Tuning an antibody against a Bacillus YolD-like protein

The target was a YolD-like family protein from Bacillus, or possibly one domain of it.

Target sequence: MLPEHVARLNPIIDEQQAEEFEAAIAYAMSVNKPLIFSIYESGVVNQLKGFTQYINYEKKMLHIKELSDDIHFVLLDDIVGVSYD

The binder was an antibody Fv, a pair of heavy-chain and light-chain variable domains.

Starting sequences: VH: EVQLVESGGGLVQPGGSLRLSCAASGFDIGLLGLHWVRQSPGKGLEWVARIYYLLGTIRYADSVKGRFTISADTSKNTAYLQMNSLRAEDTAIYYCSRSSPPSPHSMAYWGQGTLVTVSS VL: DIQMTQSPILLSASVGDRVTITCRASQDISNRLAWYQQRTNGSPRLLIYSASTLQSGVPSRFSGSRSGTDFTLTISSLQPEDIADYYCQQSKSSIYTFGAGTKVEIK

Computed backbone of the complex, before any changes:
């Protein structure tokens, strides 16, 4: 039996922030616009600017292509910021 | 073009069960919030439940907690509302709706609704 | 839960009139307020989100405003096609709530 389901959110952001990041991602994908992602990994936050090409729902992973055409695989749980360029 | 089509409504006795479906096209239901909202003459519009599939979060109105279960099958691009232990006050038109970016918290897309009647 | 008190319940006006509908939130909700229109036998239609932002495709005679916890939907010049029920909805809480609705009719 599955009660009301509260997924494991990124411990750095709250649920409403996560919903706002998802909306920005969805909007930017629909209009083919890059985003600036702030990615937390091992105590460090780095920025990545790129286009979300694909979302793997099973792994909760974004495929982000930089302007240089390099592809990054980013776990949703590592994202701590999303902004428009 | 975004479309949402609800189905599965009908007449059911108190204590019964019913499963509603919301077939989506023109967008991926795995992204953004998918909601059920119901409307009755006595209560107007009442938000019932939502699922954010990618985020893995689900929320229910207190009036349906423990009785209703929202779910989604992304391979069929379809959301469901399993309604158990139905009561007369659950009688309503049930709408499926979706968040509309850039605002994740308002619903610009709505289906036509499906009528659920809970009556002896 | 956050209660949304909507007034008036019924509003009768003439074509061309300026019409205002109000919602009061039981607590601060920032700008997390949307307005919906619902015509007879129709589904709800989003008019305004974030308290004052007009949804795409909605006529410019509709506008929204906020003063503290008081929110107002204004129709600057009522048209016959604006006969409908109007609802506000808060999204500050993870549990969304709607106002009870305002029926707008032509005198």

Residues are numbered sequentially along each chain, not by an antibody scheme. The target's site centred on a helix bearing acidic E15, E19, E20 and E22 alongside Q16, A18, A23, A26 and Y27, with I55, Y57 and L76 nearby. All structures and binding effects here were computed, not measured.

Each design was built on, and compared with, the best so far, called the baseline.

1. The variant with heavy-chain L32K, P102V and P104S showed a large loss in predicted affinity. L32 had rested on target E22, A23 and A26, and P104 on target E19, E20 and A23, while P102 only grazed the surface. No reliable complex emerged, and no single substitution could be blamed.

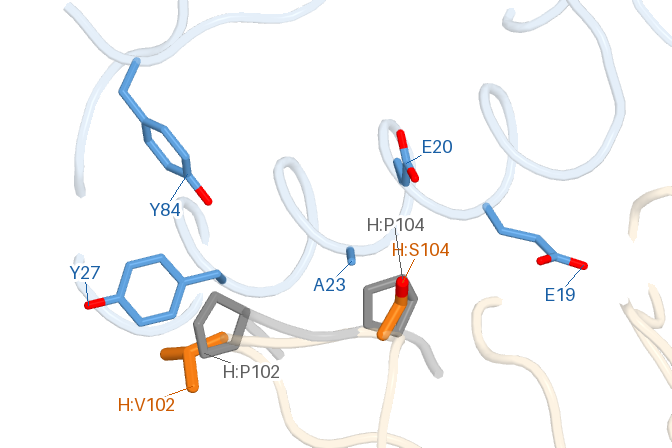
Heavy-chain P104S and P102V are overlaid on the earlier pose near target E19, E20, A23 and Y84, with old side chains gray, new ones orange and target residues blue. Dashes in these pictures mark polar contacts in a single prediction; the text counts only contacts that most of the models share.

2. After heavy-chain L55I and I58A, the binder was predicted to hold the target more loosely than the baseline did. The isoleucine at 55 kept target A18 and E19 but traded E22 for L76, so its earlier branching may have fitted the helix less well. Heavy-chain position 58 made no lasting contact either way, though it could have acted indirectly.

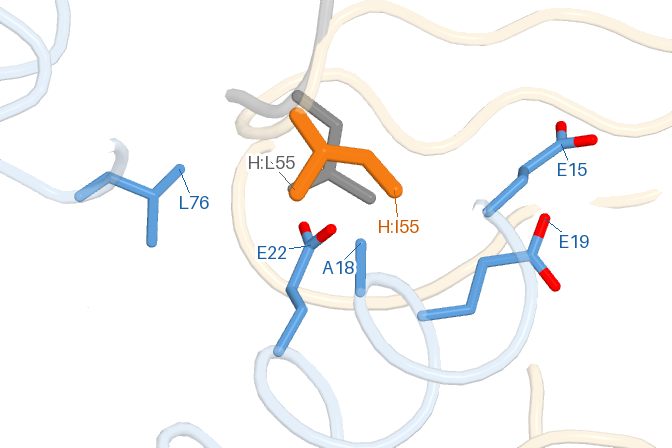
Heavy-chain L55I is shown with target A18, E19, E22 and L76.

3. Heavy-chain G30T and L31A made modelled binding far worse. In the first heavy-chain loop, G30 had brushed target E22 and Y57, and L31 had nestled against target E22, A26 and I55. Lost hydrophobic bulk or crowding by threonine might explain it, but the new arrangement was too uncertain to tell.

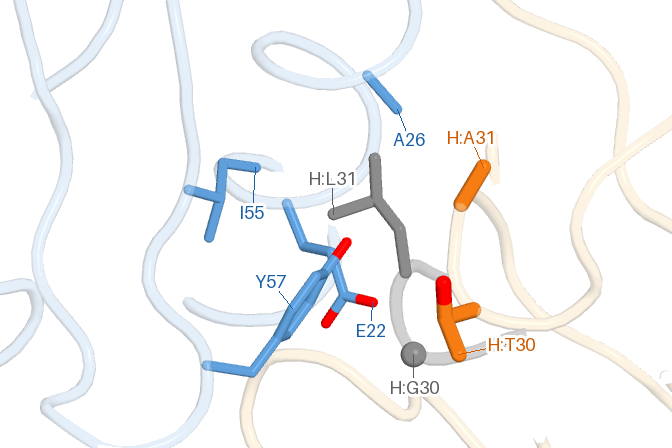
Heavy-chain L31A and G30T appear beside target E22, A26, I55 and Y57.

4. Heavy-chain Y52S with T57S brought a steep drop in predicted affinity. In the second heavy-chain loop, Y52 had leaned on target E19, and T57 on target E15. The smaller serines probably covered less of the helix, although no dependable structure was available to check.

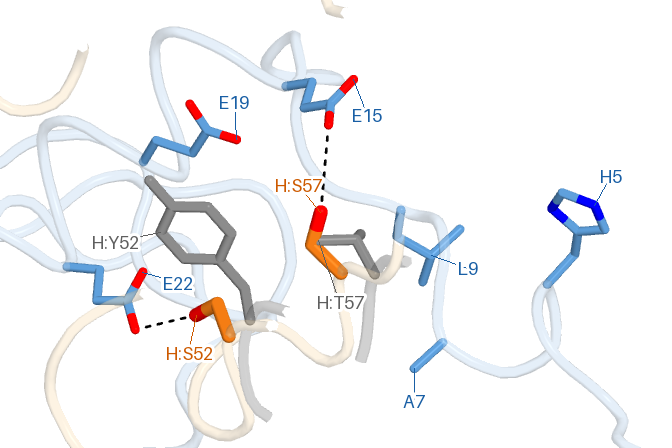
Heavy-chain T57S and Y52S are drawn with target E15, E19 and E22.

5. With heavy-chain L31I, L55M and H105R, the computed grip was looser than the baseline's. R105 formed salt bridges to target E15 and E19, where histidine had simply touched E19. However, I31 lost target E22, M55 exchanged target E19 for L76, and heavy-chain D28 stopped packing against target Y57. The added charge pairing apparently did not offset the altered fit.

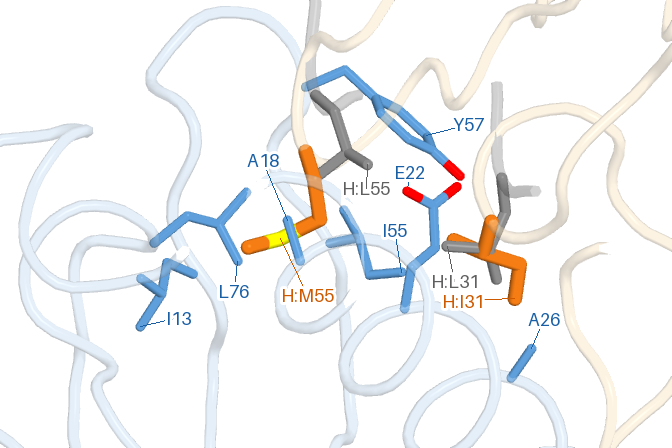
Heavy-chain L55M and L31I sit among target A18, E22, A26, I55 and L76.

6. Heavy-chain L31N and L54R were predicted to make binding much worse, and left no credible pose. Both leucines had touched target E22 and I55, with L54 also reaching target Y57, K60 and L76. Polar replacements plausibly suited this partly hydrophobic patch poorly.

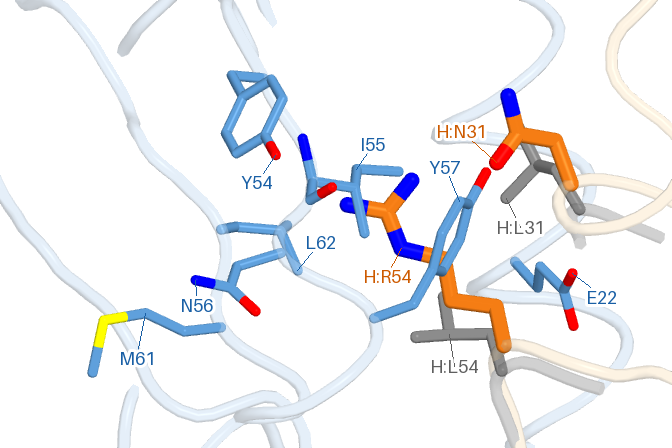
Heavy-chain L54R and L31N are overlaid on the earlier pose near target E22, I55 and Y57.

7. The heavy-chain G30A and T57S variant suffered a large predicted loss and could not be placed with confidence. It added one methyl group near target Y57 and removed another from the residue touching target E15. Either small change could have been responsible.

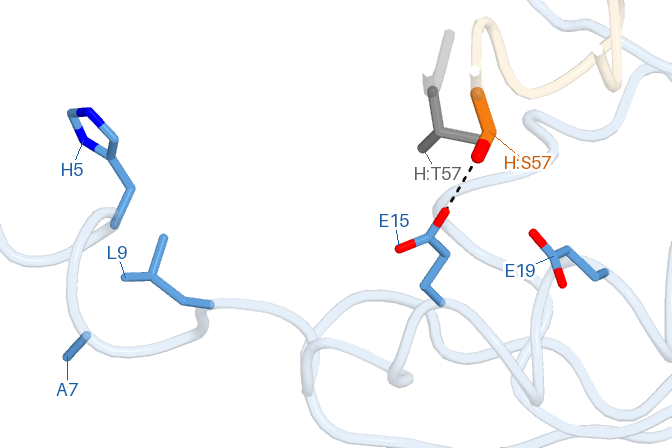
Heavy-chain T57S is shown near target L9, E15 and E19.

8. After heavy-chain P101I, the modelled hold was weaker than the baseline's. Isoleucine met target Y27 as proline had, gaining no new partner. Elsewhere, heavy-chain R59 gained a salt bridge to target E19, but heavy-chain D28 lost its packing on target Y57, and heavy-chain L32 its hydrogen bond to target E22. This third-loop substitution may have shifted how the first loop sat.

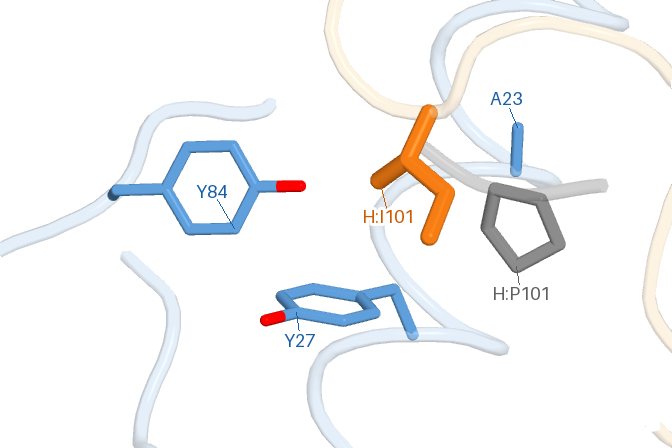
Heavy-chain P101I appears with target A23, Y27 and Y84.

9. Heavy-chain T57Q alone made predicted binding far worse. Threonine had lain against target E15, and glutamine yielded no trustworthy complex. A longer, more flexible side chain may have been unable to support the loop as compact, branched threonine did.

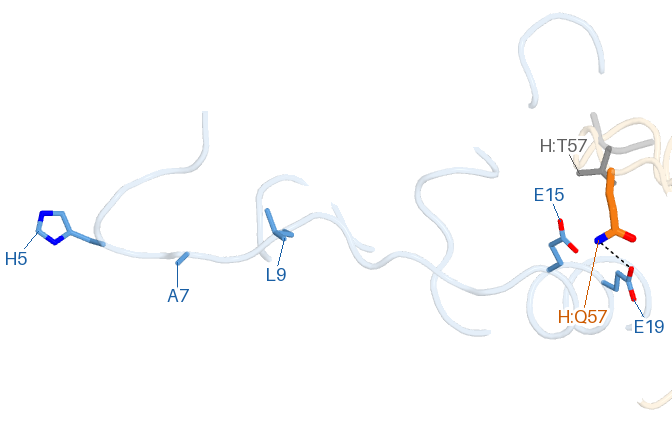
Heavy-chain T57Q is drawn beside target L9, E15 and E19.

10. Heavy-chain L34Q with I58T cut predicted affinity sharply, leaving the pose unresolved. Neither original residue had touched the target consistently, so contacts did not explain this. Making two hydrophobic positions more polar might have disturbed the antibody's own packing.

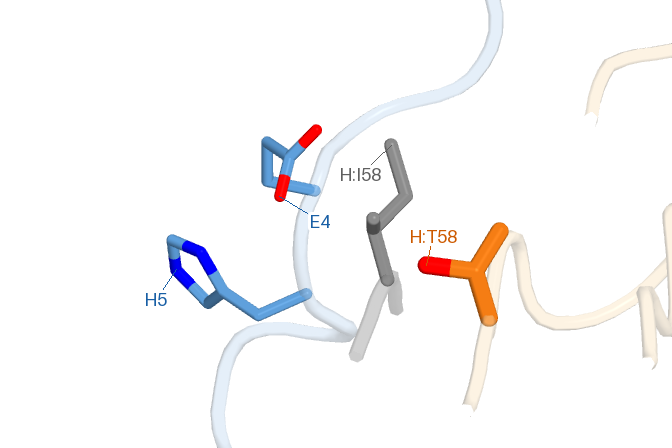
Heavy-chain I58T is shown with target E4 and H5.

11. After light-chain R32Y, the binder was expected to hold on far more loosely than the baseline. Arginine had formed a salt bridge with target E20, which neutral tyrosine could not reproduce. That was a likely cause, though no reliable pose showed where the ring went.

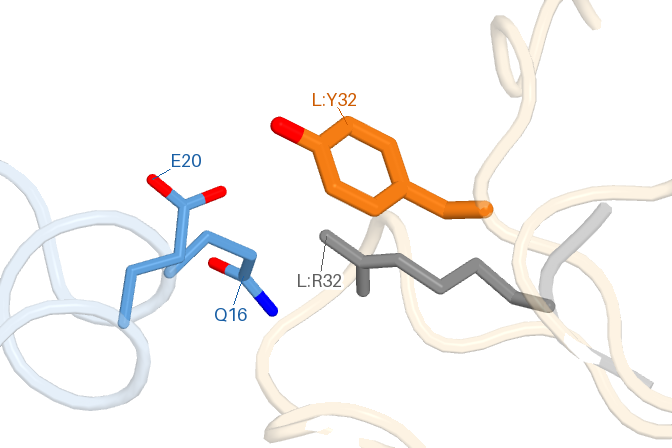
Light-chain R32Y appears beside target Q16 and E20.

12. Heavy-chain T57N made computed binding much worse, with no convincing placement. Asparagine is close to threonine in size but branches farther from the backbone. Together with the glutamine and serine results, this suggested that threonine's particular shape mattered beside target E15. The starting design remained the baseline.

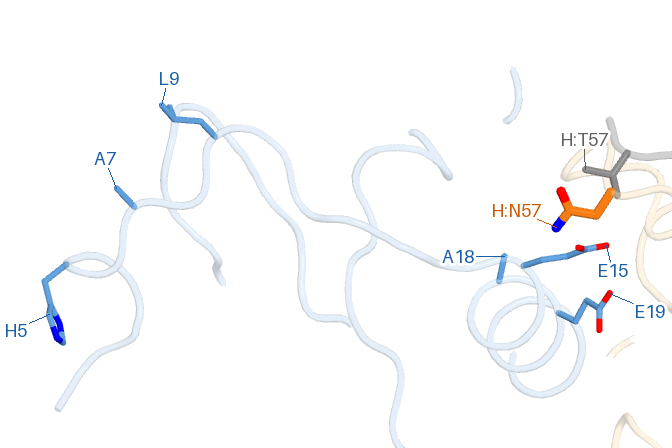
Heavy-chain T57N is drawn with target E15, A18 and E19.

13. The variant with heavy-chain P104A and H105Y gained predicted affinity. Histidine had touched target E19, whereas tyrosine lay against target E20 and hydrogen-bonded to it. Alanine kept only E19 of proline's target partners, and heavy-chain P102 settled onto target Y27. The new hydrogen bond may have helped, but neither substitution was tested alone. Both entered the baseline.

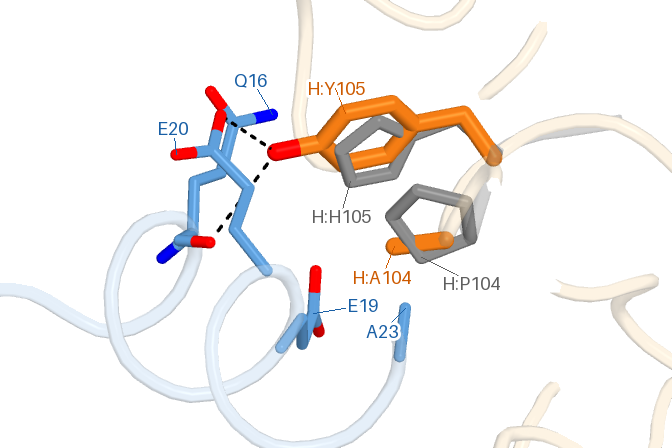
Heavy-chain P104A and H105Y appear with target Q16, E19, E20 and A23.

14. After heavy-chain Y52R, P101I and A104P, the predicted hold was tighter than the baseline's. R52 kept tyrosine's contact with target E19 and added salt bridges to E19 and E22, although heavy-chain R50 lost its own bridge to E19 and heavy-chain T57 eased off target E15. The restored P104 regained target E20 and A23. I101 now spanned target A23, A26 and Y27, a good surface for a hydrophobic side chain. Since P101I alone had hurt in design 8, its effect may have depended on its neighbours, or been outweighed by them. All three were carried forward.

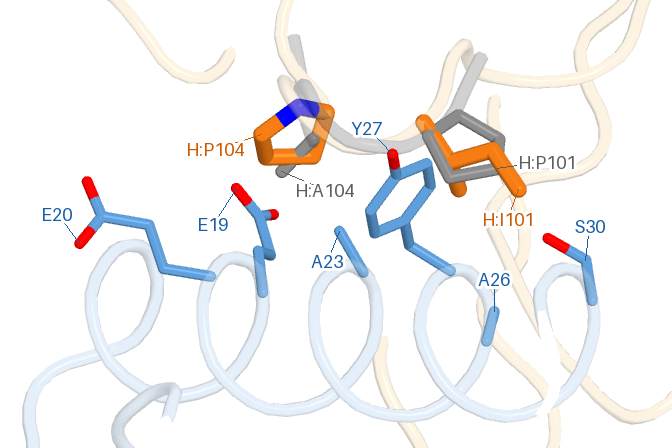
Heavy-chain A104P and P101I are shown along target E19, E20, A23, A26 and Y27.

15. Heavy-chain L31F, L32F and I101L left modelled binding about the same. F31 kept target I55 and swapped E22 and A26 for Y57. F32 stayed on target A26 but lost the backbone hydrogen bond to E22, while L101 matched isoleucine's contacts. These hydrophobic exchanges seemed tolerable as a set, and the baseline stood.

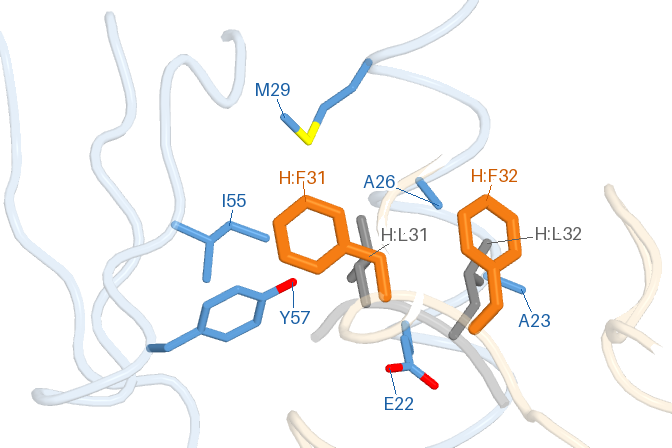
Heavy-chain L31F and L32F sit beside target E22, A26, I55 and Y57.

16. Heavy-chain G30A with L32P gave roughly unchanged predicted affinity. Alanine rested on target Y57, which glycine had only skimmed. Proline, which has no backbone NH, lost the hydrogen bond to target E22 and most contact with A26. Gain and loss may have cancelled, and neither substitution was kept.

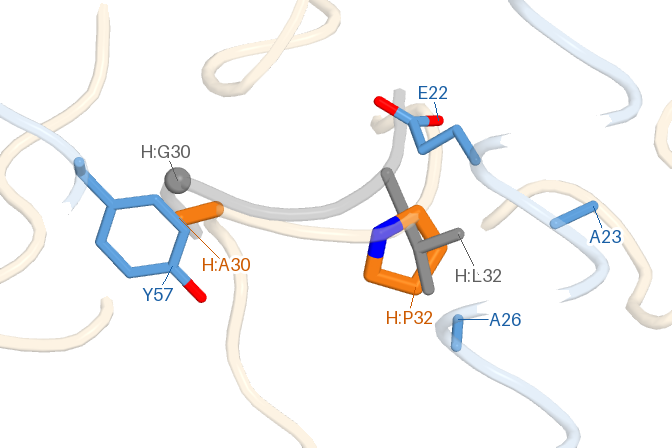
Heavy-chain L32P and G30A appear near target E22, A26 and Y57.

17. After heavy-chain G30Y and T57K, the computed hold was far looser than the baseline's, with no dependable pose. The original residues had only lightly touched the target, G30 at E22 and Y57, and T57 at E15. Tyrosine might have crowded the interface, but the sensitivity already seen at heavy-chain position 57 offered another explanation.

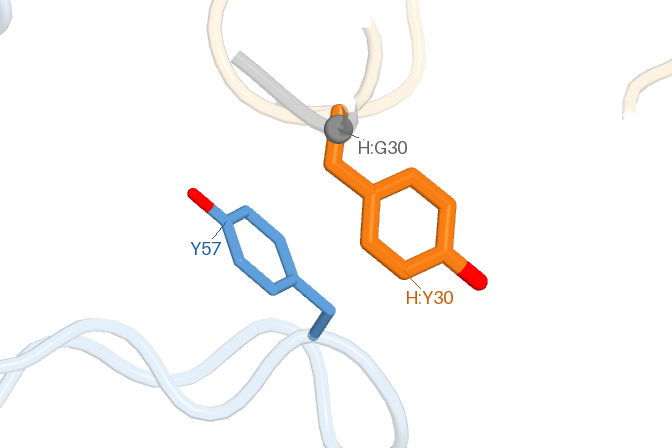
Heavy-chain G30Y is drawn with target Y57.

18. Heavy-chain L32G made predicted binding better and joined the baseline. Glycine gave up leucine's contact with target A26 but kept the backbone hydrogen bond to E22, and neighbouring heavy-chain L31 gained a backbone hydrogen bond to target Y57. Removing the side chain perhaps let the loop settle more favourably.

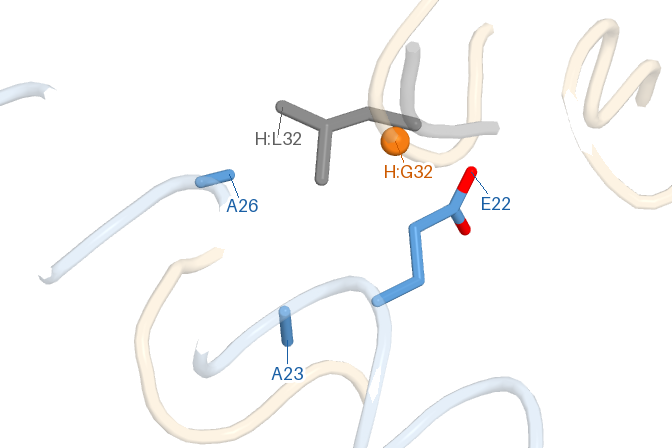
Heavy-chain L32G is shown beside target E22, A23 and A26.

Design 18 was the best overall, carrying heavy-chain L32G, Y52R, P101I and H105Y. Its interface was confidently modelled, and its predicted binding was far better than the starting design's.

Final sequences: VH: EVQLVESGGGLVQPGGSLRLSCAASGFDIGLGGLHWVRQSPGKGLEWVARIRYLLGTIRYADSVKGRFTISADTSKNTAYLQMNSLRAEDTAIYYCSRSSIPSPYSMAYWGQGTLVTVSS VL: DIQMTQSPILLSASVGDRVTITCRASQDISNRLAWYQQRTNGSPRLLIYSASTLQSGVPSRFSGSRSGTDFTLTISSLQPEDIADYYCQQSKSSIYTFGAGTKVEIK

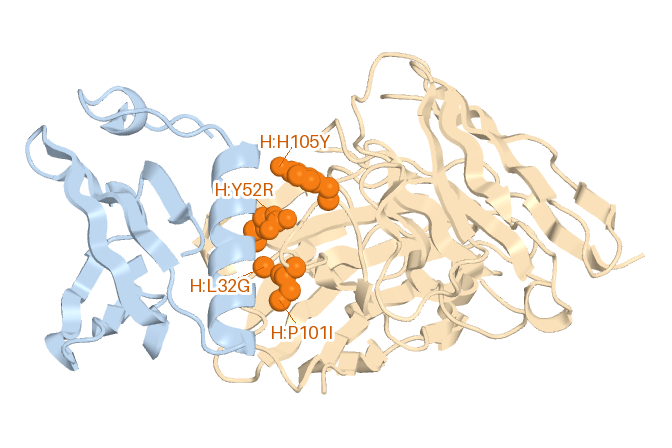
The final complex shows the target in pale blue and the binder in pale orange, with side chains that differ from the start as orange spheres.

Along the target's acidic stretch, the predictions favoured well-placed positive charges and hydrogen-bond donors: heavy-chain R52 at target E19 and E22, heavy-chain R59 at target E15, and heavy-chain Y105 at target E20. Light-chain R32 ended up hydrogen-bonded to target Q16. Extra positive charge was no guarantee, as several designs that added it fared worse.

Elsewhere they favoured hydrophobic heavy-chain residues: L31 and L54 around target I55, L55 at target A18, P104 at target A23 and, in the later context, isoleucine or leucine at 101 against target A23, A26 and Y27. Heavy-chain position 32 did best as glycine, with nearby D28 holding target Y57.

The clearest things to avoid were replacing heavy-chain T57 and putting tyrosine in place of light-chain R32. Designs that shrank heavy-chain residues 31 or 52, or made 31, 34 or 54 polar, were also disfavoured, though those substitutions were only tested in combination.